Designing a minibinder against a DUF538 domain-containing protein

An arginine stands out from a helix near the end of the target, a DUF538 domain-containing protein from Petrosaviidae. Around it lie lysines, hydrophobic side chains and a leucine-rich stretch, together forming the site for a 72-residue minibinder. Every structure and outcome here is a model's prediction, plausible but untested by experiment.

Target sequence: MASQTIESYREGAEIVRGDALCKKKSIELLEELNLPKGLFPLEDIEEFGYNRAVGFVWLVQKKKREHTFKKIKQVVSYAAEVTAFVEKGKLKKVMGVKVRELLLWLTVVEVFIEDATIGKITFKTSTGYPIAFMFLRSTLESKEREMQLRKRKIKEFLN

Starting binder sequence: NELNEFILTEEEEKQLRIKFPSLVEKFKNEMKEGKEAGDHEMAHDAFQDLLVLLLGARNAGIDVEEIIKEYQ

Folding the sequences together gives this model.
């Protein structure tokens, strides 16, 4: 599926190969879009492509990898092929990205800046009801405290 | 590993088995309410409450797989 989409947008795209150049180009694009430079922490990148006419970007890495954003202890999975449509401050129709939430891997479908004044970025998932918010500025203590408060809240319903 | 651990007393597990269906509905309704109101923070908060509830339920031996499938 993603491979066919990539092939359909190859014509007219800027395509580069090799890990170092692909990393450079992806960071440059993220900066252009006003998105965090570390949003695509891929390694052994074989190809980067960007079709500016339609705003379609892809990254091909050698194999699937998981990355932990250490400040928030958030685990994110990146497939071998990662694609998205782009606009200022937003990635849409994201493919190949999942976030870990407790028992689940949730498919990411959008990434956007929700409040630029505090650097808040949101990962919208494919669930039908909840929209997942991720605070890139959160600390490990804040996440652990929030979890303890939720466990306490649930226990209160059981008493 | 502590983020995934949810230790309940014997009495808390008993109450969870009794109240689980109503708590699932409560959090699902809050998720729906938040989404319909455009309150993304409320919807997210309710979803996180549901996930923690499911973690406790699984640890208490309740089958949560059908509910988990709804969100994958």
């Amino acid at each position: 599926m993603a491979s066919q989409t990539i092939e359909s947008y190859r014509e007219g795209a800027e395509i580069v190969r090799g890990d170092a150049l692909c990393k450079k180009k992806s960071i440059e694009l993220l900066e252009e879009l006003n998105l965090p430079k570390g949003l695509f922490p891929l390694e052994d990148i074989e190809e980067f492509g960007y079709n500016r006419a339609v705003g379609f970007v892809w990254l091909v890495q050698k194999k699937k990898r998981e990355h932990t954003f250490k400040k928030i202890k958030q685990v994110v999975s990146y497939a071998a092929e990662v694609t998205a449509f782009v606009e200022k401050g937003k990635l849409k129709k994201v493919m190949g990205v999942k976030v870990r939430e407790l028992l689940l891997w949730l498919t990411v479908v959008e990434v956007f800046i929700e409040d630029a004044t505090i650097g808040k970025i949101t990962f919208k998932t494919s669930t039908g009801y909840p929209i997942a918010f991720m605070f890139l500025r959160s600390t490990l203590e804040s996440k652990e405290r929030e979890m303890q408060l939720r466990k306490r809240k649930i226990k209160e319903f059981l008493n | 590993n502590e983020l995934n651990e949810f230790i309940l007393t014997e009495e808390e597990e008993k109450q969870l088995r009794i109240k689980f269906p109503s708590l699932v509905e409560k959090f699902k309704n809050e998720m729906k309410e938040g989404k319909e109101a455009g309150d993304h923070e409320m919807a997210h908060d309710a979803f996180q409450d549901l996930l923690v509830l499911l973690l406790g339920a699984r640890n208490a031996g309740i089958d949560v797989e059908e509910i988990i499938k709804e969100y994958q």

All swaps are in the binder, and each trial is made on the running best, initially the starting design.

1. Problem: What follows from E5D in the binder's opening loop and L51F in helix 2? Solution: The modelled interface is essentially unchanged, and neither swap is kept. Asp5 trades a backbone hydrogen bond to target Lys151 for a salt bridge with it. Phe51 still rests on target Leu102 and Leu104 but leaves Glu101. Gains and losses, here and elsewhere, may cancel.

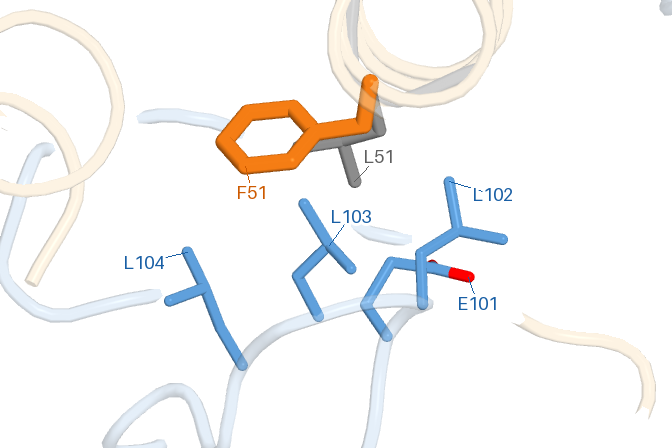
L51F beside target Glu101, Leu102, Leu103 and Leu104, with the old side chain gray, the new one orange and target residues blue. Dashes in these pictures mark polar contacts in a single prediction; the text counts only contacts that most of the models share.

2. Problem: How does the binder fare with F27W in helix 1 and Q48D in helix 2? Solution: The pair is predicted to impair binding and is dropped. Trp27 covers target Ile154 and Phe157, as phenylalanine did. Asp48 forms a salt bridge with target Arg150, but gives up a hydrogen bond to Glu101 and brings its charge near both Glu101 and Glu146. Repulsion may outweigh the bridge, though the larger ring could also contribute.

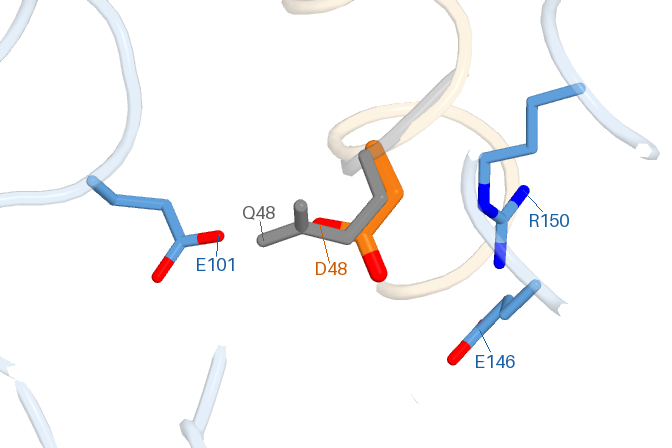
Q48D among target Glu101, Glu146 and Arg150.

3. Problem: What about E12V and L16E in helix 1, with F47I in helix 2? Solution: The modelled interface deteriorates sharply, and the variant cannot be placed reliably. In the running best, Glu12 pairs with target Lys155, Leu16 lies against Leu158, and Phe47 contacts Leu104, Leu106 and Pro130. Removing a charge partner, putting an acid against a leucine and losing a ring could each be costly.

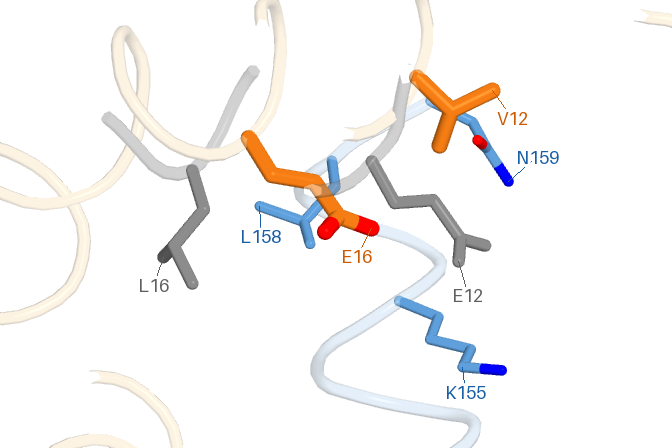
L16E and E12V, laid onto the earlier design's pose, near target Lys155, Leu158 and Asn159.

4. Problem: What do L54I in helix 2 and Y71L in helix 3 bring? Solution: They are predicted to improve binding and give a new running best. Tyr71 only grazed the target, whereas Leu71 settles against target Leu104, a natural hydrophobic partner. Position 54 just brushes target Leu103 before and after, but the binder's Leu55 now packs there. Closer fitting around these leucines is a likely explanation.

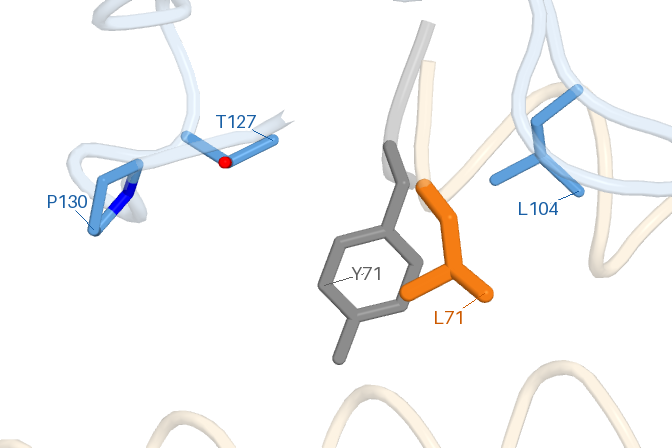
Y71L with target Leu104, Thr127 and Pro130.

5. Problem: How does helix 2 respond to D45E and Q48M? Solution: The modelled interface deteriorates, so the running best stands. Asp45 formed salt bridges with target Arg150 and Lys153, while the longer Glu45 holds on to Arg150 alone. Met48 lies along Arg150 as glutamine did, offering no charge in compensation. The lost pairing may be responsible, but neither swap is isolated.

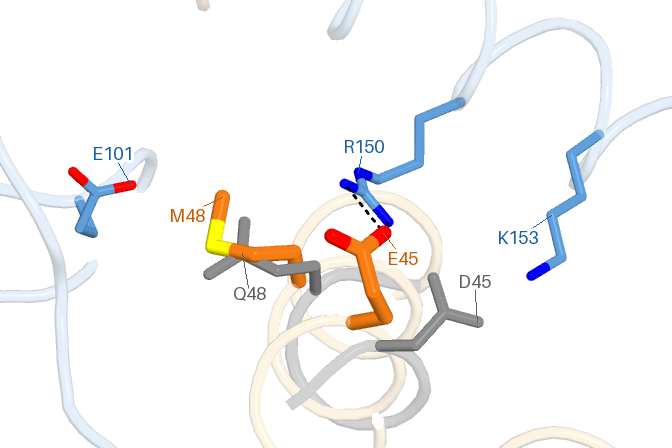
D45E and Q48M near target Glu101, Arg150 and Lys153.

6. Problem: What happens with L3I in the opening loop, plus V52E and I54M in helix 2? Solution: They are predicted to impair binding severely, leaving no trustworthy pose. Val52 had nestled against target Arg150, Lys151 and Ile154. Despite the positive neighbours, an acid there might be too enclosed to stay hydrated. Changes to Leu3, which touched target Lys73 and Glu144, and to the marginal Ile54 may also matter.

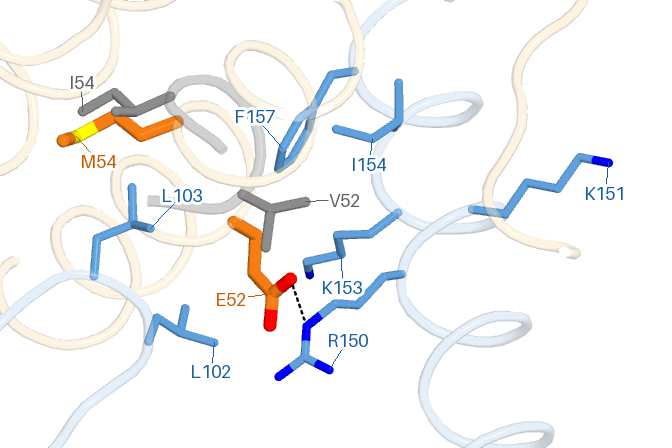
V52E and I54M with target Leu102, Leu103, Arg150, Lys151, Lys153, Ile154 and Phe157.

7. Problem: What is the effect of H44Q in helix 2 and Q72E at the binder's end? Solution: The modelled interface improves, and both swaps join the running best. His44 had only skimmed target Tyr129 and Pro130, while the flexible, polar Gln44 makes a hydrogen bond to the Pro130 backbone. Glu72 preserves glutamine's contact with target Leu104 and its bond to the Trp105 backbone. The new bond is the visible gain, although the added charge could help too.

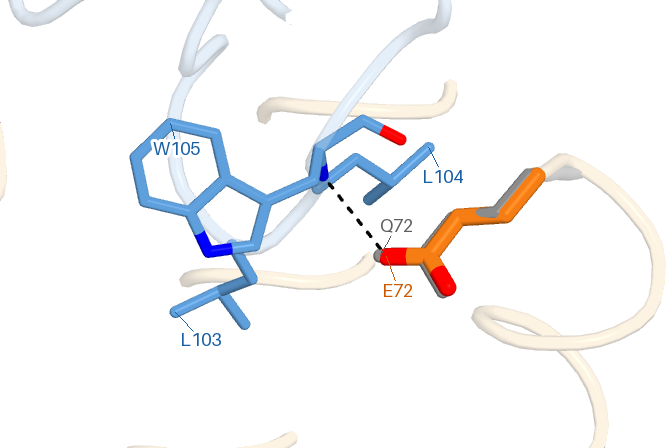
Q72E beside target Leu103, Leu104 and Trp105.

8. Problem: What comes of K14E in helix 1 and I68V in helix 3? Solution: This combination is predicted to impair binding and is set aside. Position 14 has no lasting contact with the target in either form. The shorter Val68 keeps target Leu104 but lets go of Leu103, and the binder's Glu12 loses its salt bridge to target Lys155. Either loss could contribute.

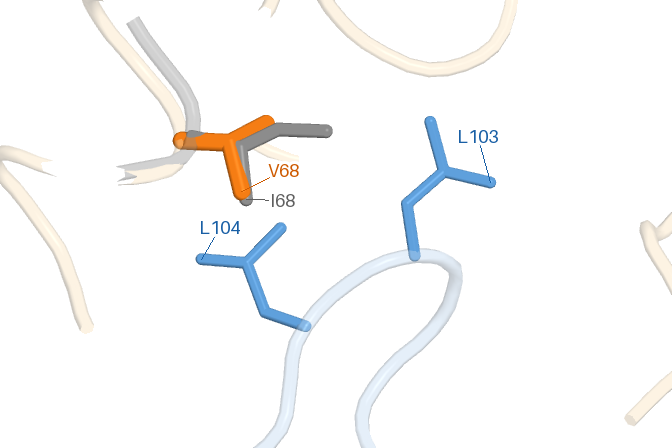
I68V against target Leu103 and Leu104.

9. Problem: And if I68V comes with I54L, restoring the original leucine? Solution: Predicted binding stays about level, and the running best is retained. Val68 now reaches both target Leu103 and Leu104, while position 54 still only grazes Leu103. Valine thus seems tolerable at 68, and the previous decline cannot simply be blamed on its size.

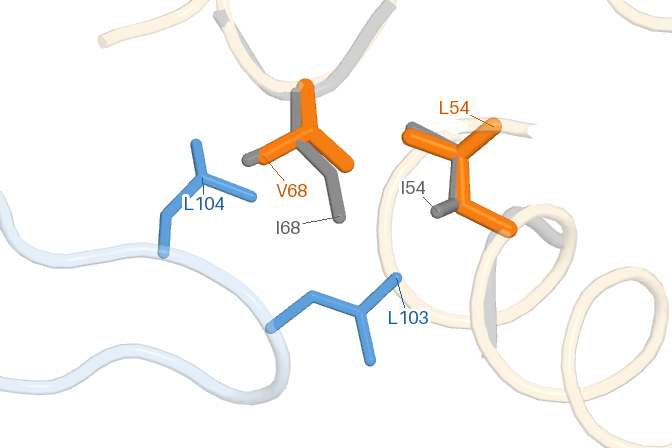
I68V and I54L near target Leu103 and Leu104.

10. Problem: What results from I7F in the opening loop, with E41K and Q48E in helix 2? Solution: The modelled interface improves greatly, making this the running best. Glu48 adds a salt bridge to target Arg150 and packs against Phe135. It sits near target Glu146 but, unlike the shorter Asp48 of trial 2, avoids a close approach to Glu101, which may explain the contrast. Phe7 keeps the backbone bond to target Lys155, and position 41 still has no regular partner. Elsewhere, the binder's Lys28 and Met31 pick up target Tyr129 and Phe133, respectively. No single swap can claim the gain.

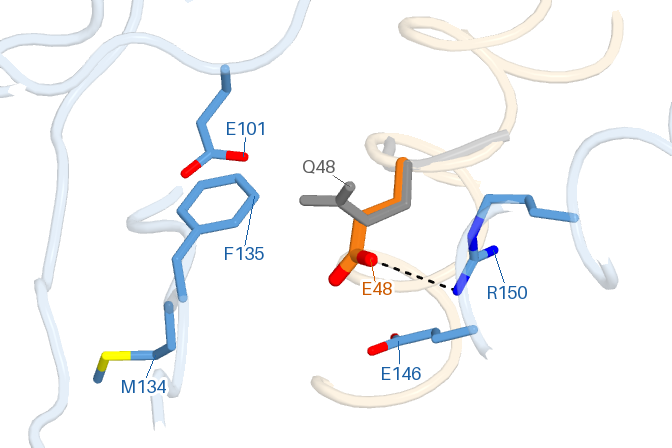
Q48E among target Glu101, Met134, Phe135, Glu146 and Arg150.

11. Problem: How do F6Y in the opening loop, F27L in helix 1 and V52Y in helix 2 work together? Solution: They are predicted to impair binding heavily and are discarded. Phe6 lay across target Lys151, Ile154 and Lys155, but Tyr6 finds no stable contact. Leu27 keeps target Phe157 and loses Ile154. Tyr52 additionally reaches target Met147, and its bulk may displace the opening loop, where Leu3 also loses contacts.

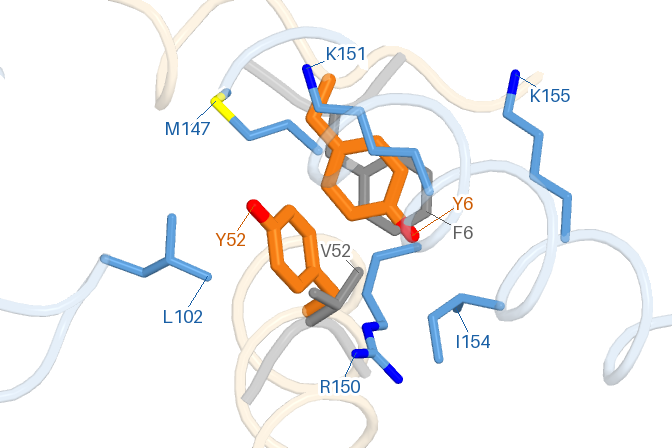
V52Y and F6Y with target Leu102, Met147, Arg150, Lys151, Ile154 and Lys155.

12. Problem: Where do E48M and L55V in helix 2, with L71F in helix 3, lead? Solution: The modelled interface deteriorates markedly, and none is kept. Met48 still touches target Arg150 but cannot form the salt bridge, and it leaves Phe135. The smaller Val55 no longer reaches target Leu102. Phe71 stays on target Leu104 and meets Thr127, but loses Tyr129 and a backbone hydrogen bond with Gly128. These losses may add up.

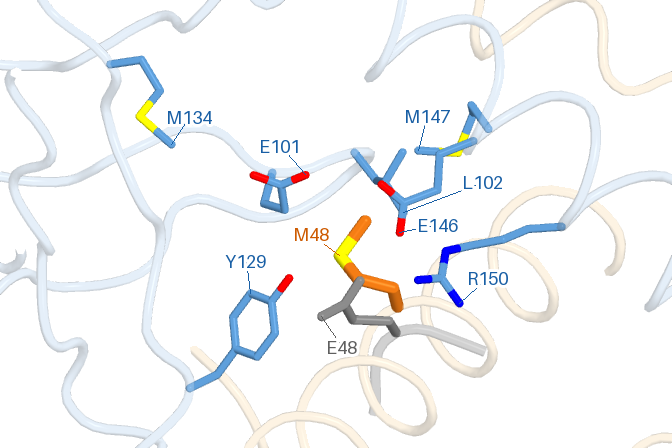
E48M amid target Glu101, Leu102, Tyr129, Met134, Glu146, Met147 and Arg150.

13. Problem: What do A43E, D45I and I54P do in helix 2? Solution: They are predicted to impair binding drastically, with no dependable pose. Isoleucine cannot replace the salt bridge from Asp45 to target Arg150. Ala43 and Ile54 made only glancing contacts, but glutamate at 43 would put a charge near target Ile131 and Phe133, and proline tends to break helices.

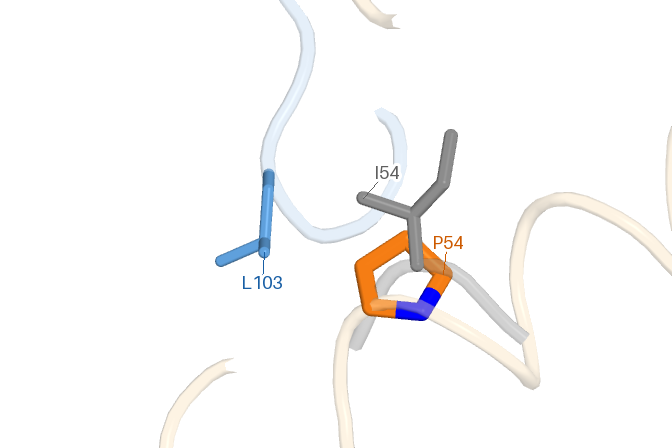
I54P, laid onto the earlier design's pose, near target Leu103.

14. Problem: How about L3M in the opening loop and I68Q in helix 3? Solution: The modelled interface deteriorates substantially, so both are dropped. Met3 reproduces leucine's contacts with target Lys143, Glu144, Met147 and Lys151. Polar Gln68 keeps target Leu104 but loses Leu103, and the binder's Met31 and Gln44 slip off target Phe133. A poor match between glutamine and the leucine patch is plausible, though unproven.

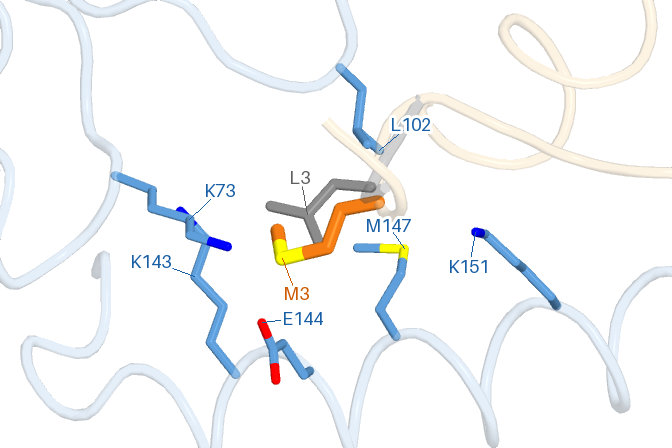
L3M with target Lys73, Leu102, Lys143, Glu144, Met147 and Lys151.

15. Problem: What follows from K28R in helix 1 and E70D in helix 3? Solution: The pair is predicted to impair binding strongly and is not adopted. Lys28 packed against target Tyr129 and Glu70 hydrogen-bonded to it, but neither replacement stays in touch with the target. Contacts with target Ile131 and Phe133 also fade. Both charges are preserved, so reach and shape probably matter here.

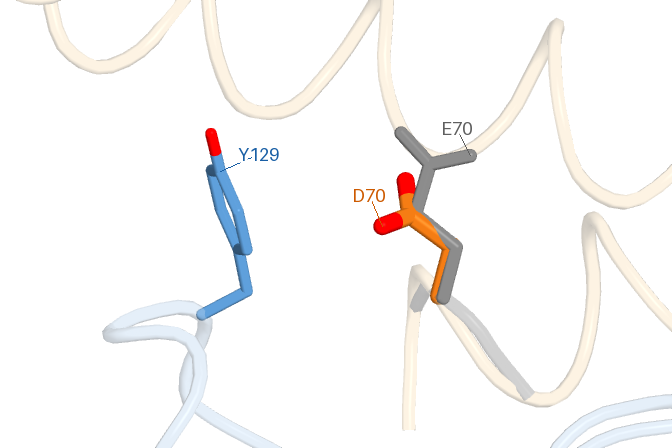
E70D beside target Tyr129.

16. Problem: What is the result of F7E in the opening loop and L51Y in helix 2? Solution: The modelled interface deteriorates steeply, and the running best stands. Glu7 retains the backbone bond to target Lys155. Tyr51 abandons target Leu104 for Glu101 and Leu102, and contacts with target Tyr129 and Phe133 are lost elsewhere. Phenylalanine at 51 appeared tolerable in trial 1, so the hydroxyl, the changed surroundings or F7E may matter more than ring size.

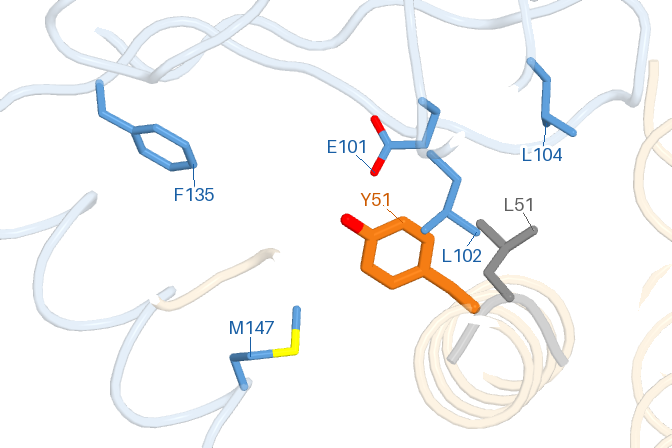
L51Y among target Glu101, Leu102, Leu104, Phe135 and Met147.

The best design overall comes from trial 10 and carries I7F, E41K, H44Q, Q48E, L54I, Y71L and Q72E. Its interface is confidently modelled, and it is predicted to bind far better than the start.

Final binder sequence: NELNEFFLTEEEEKQLRIKFPSLVEKFKNEMKEGKEAGDHKMAQDAFEDLLVLILGARNAGIDVEEIIKELE

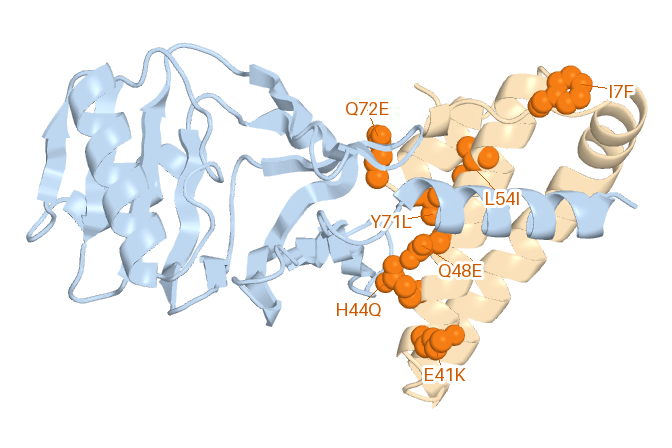
The final complex, with the target pale blue, the binder pale orange and side chains that differ from the start as orange spheres.

Although the swaps always came in groups, the predictions favor a recognizable pattern. Target Arg150 is met by the binder's acidic Asp45, Glu48 and Asp49, with Asp49 also pairing with target Lys153. Hydrophobic side chains flank this cluster: binder Phe6, Phe27 and a compact Val52 cover target Ile154, Leu16 meets target Leu158, and Leu51, Leu55, Ile68 and Leu71 cover target Leu102 to Leu104. Binder Phe47 lies against target Phe133 and Phe135. At the edges, the model favors Gln44 bonding to the target's backbone, and Lys28 and Glu70 reaching target Tyr129.

The predictions argue against removing the acids facing target Arg150, crowding a short acid between target Glu101 and Glu146, placing polar groups on the hydrophobic patches, adding bulk or charge at binder position 52, and putting proline inside helix 2.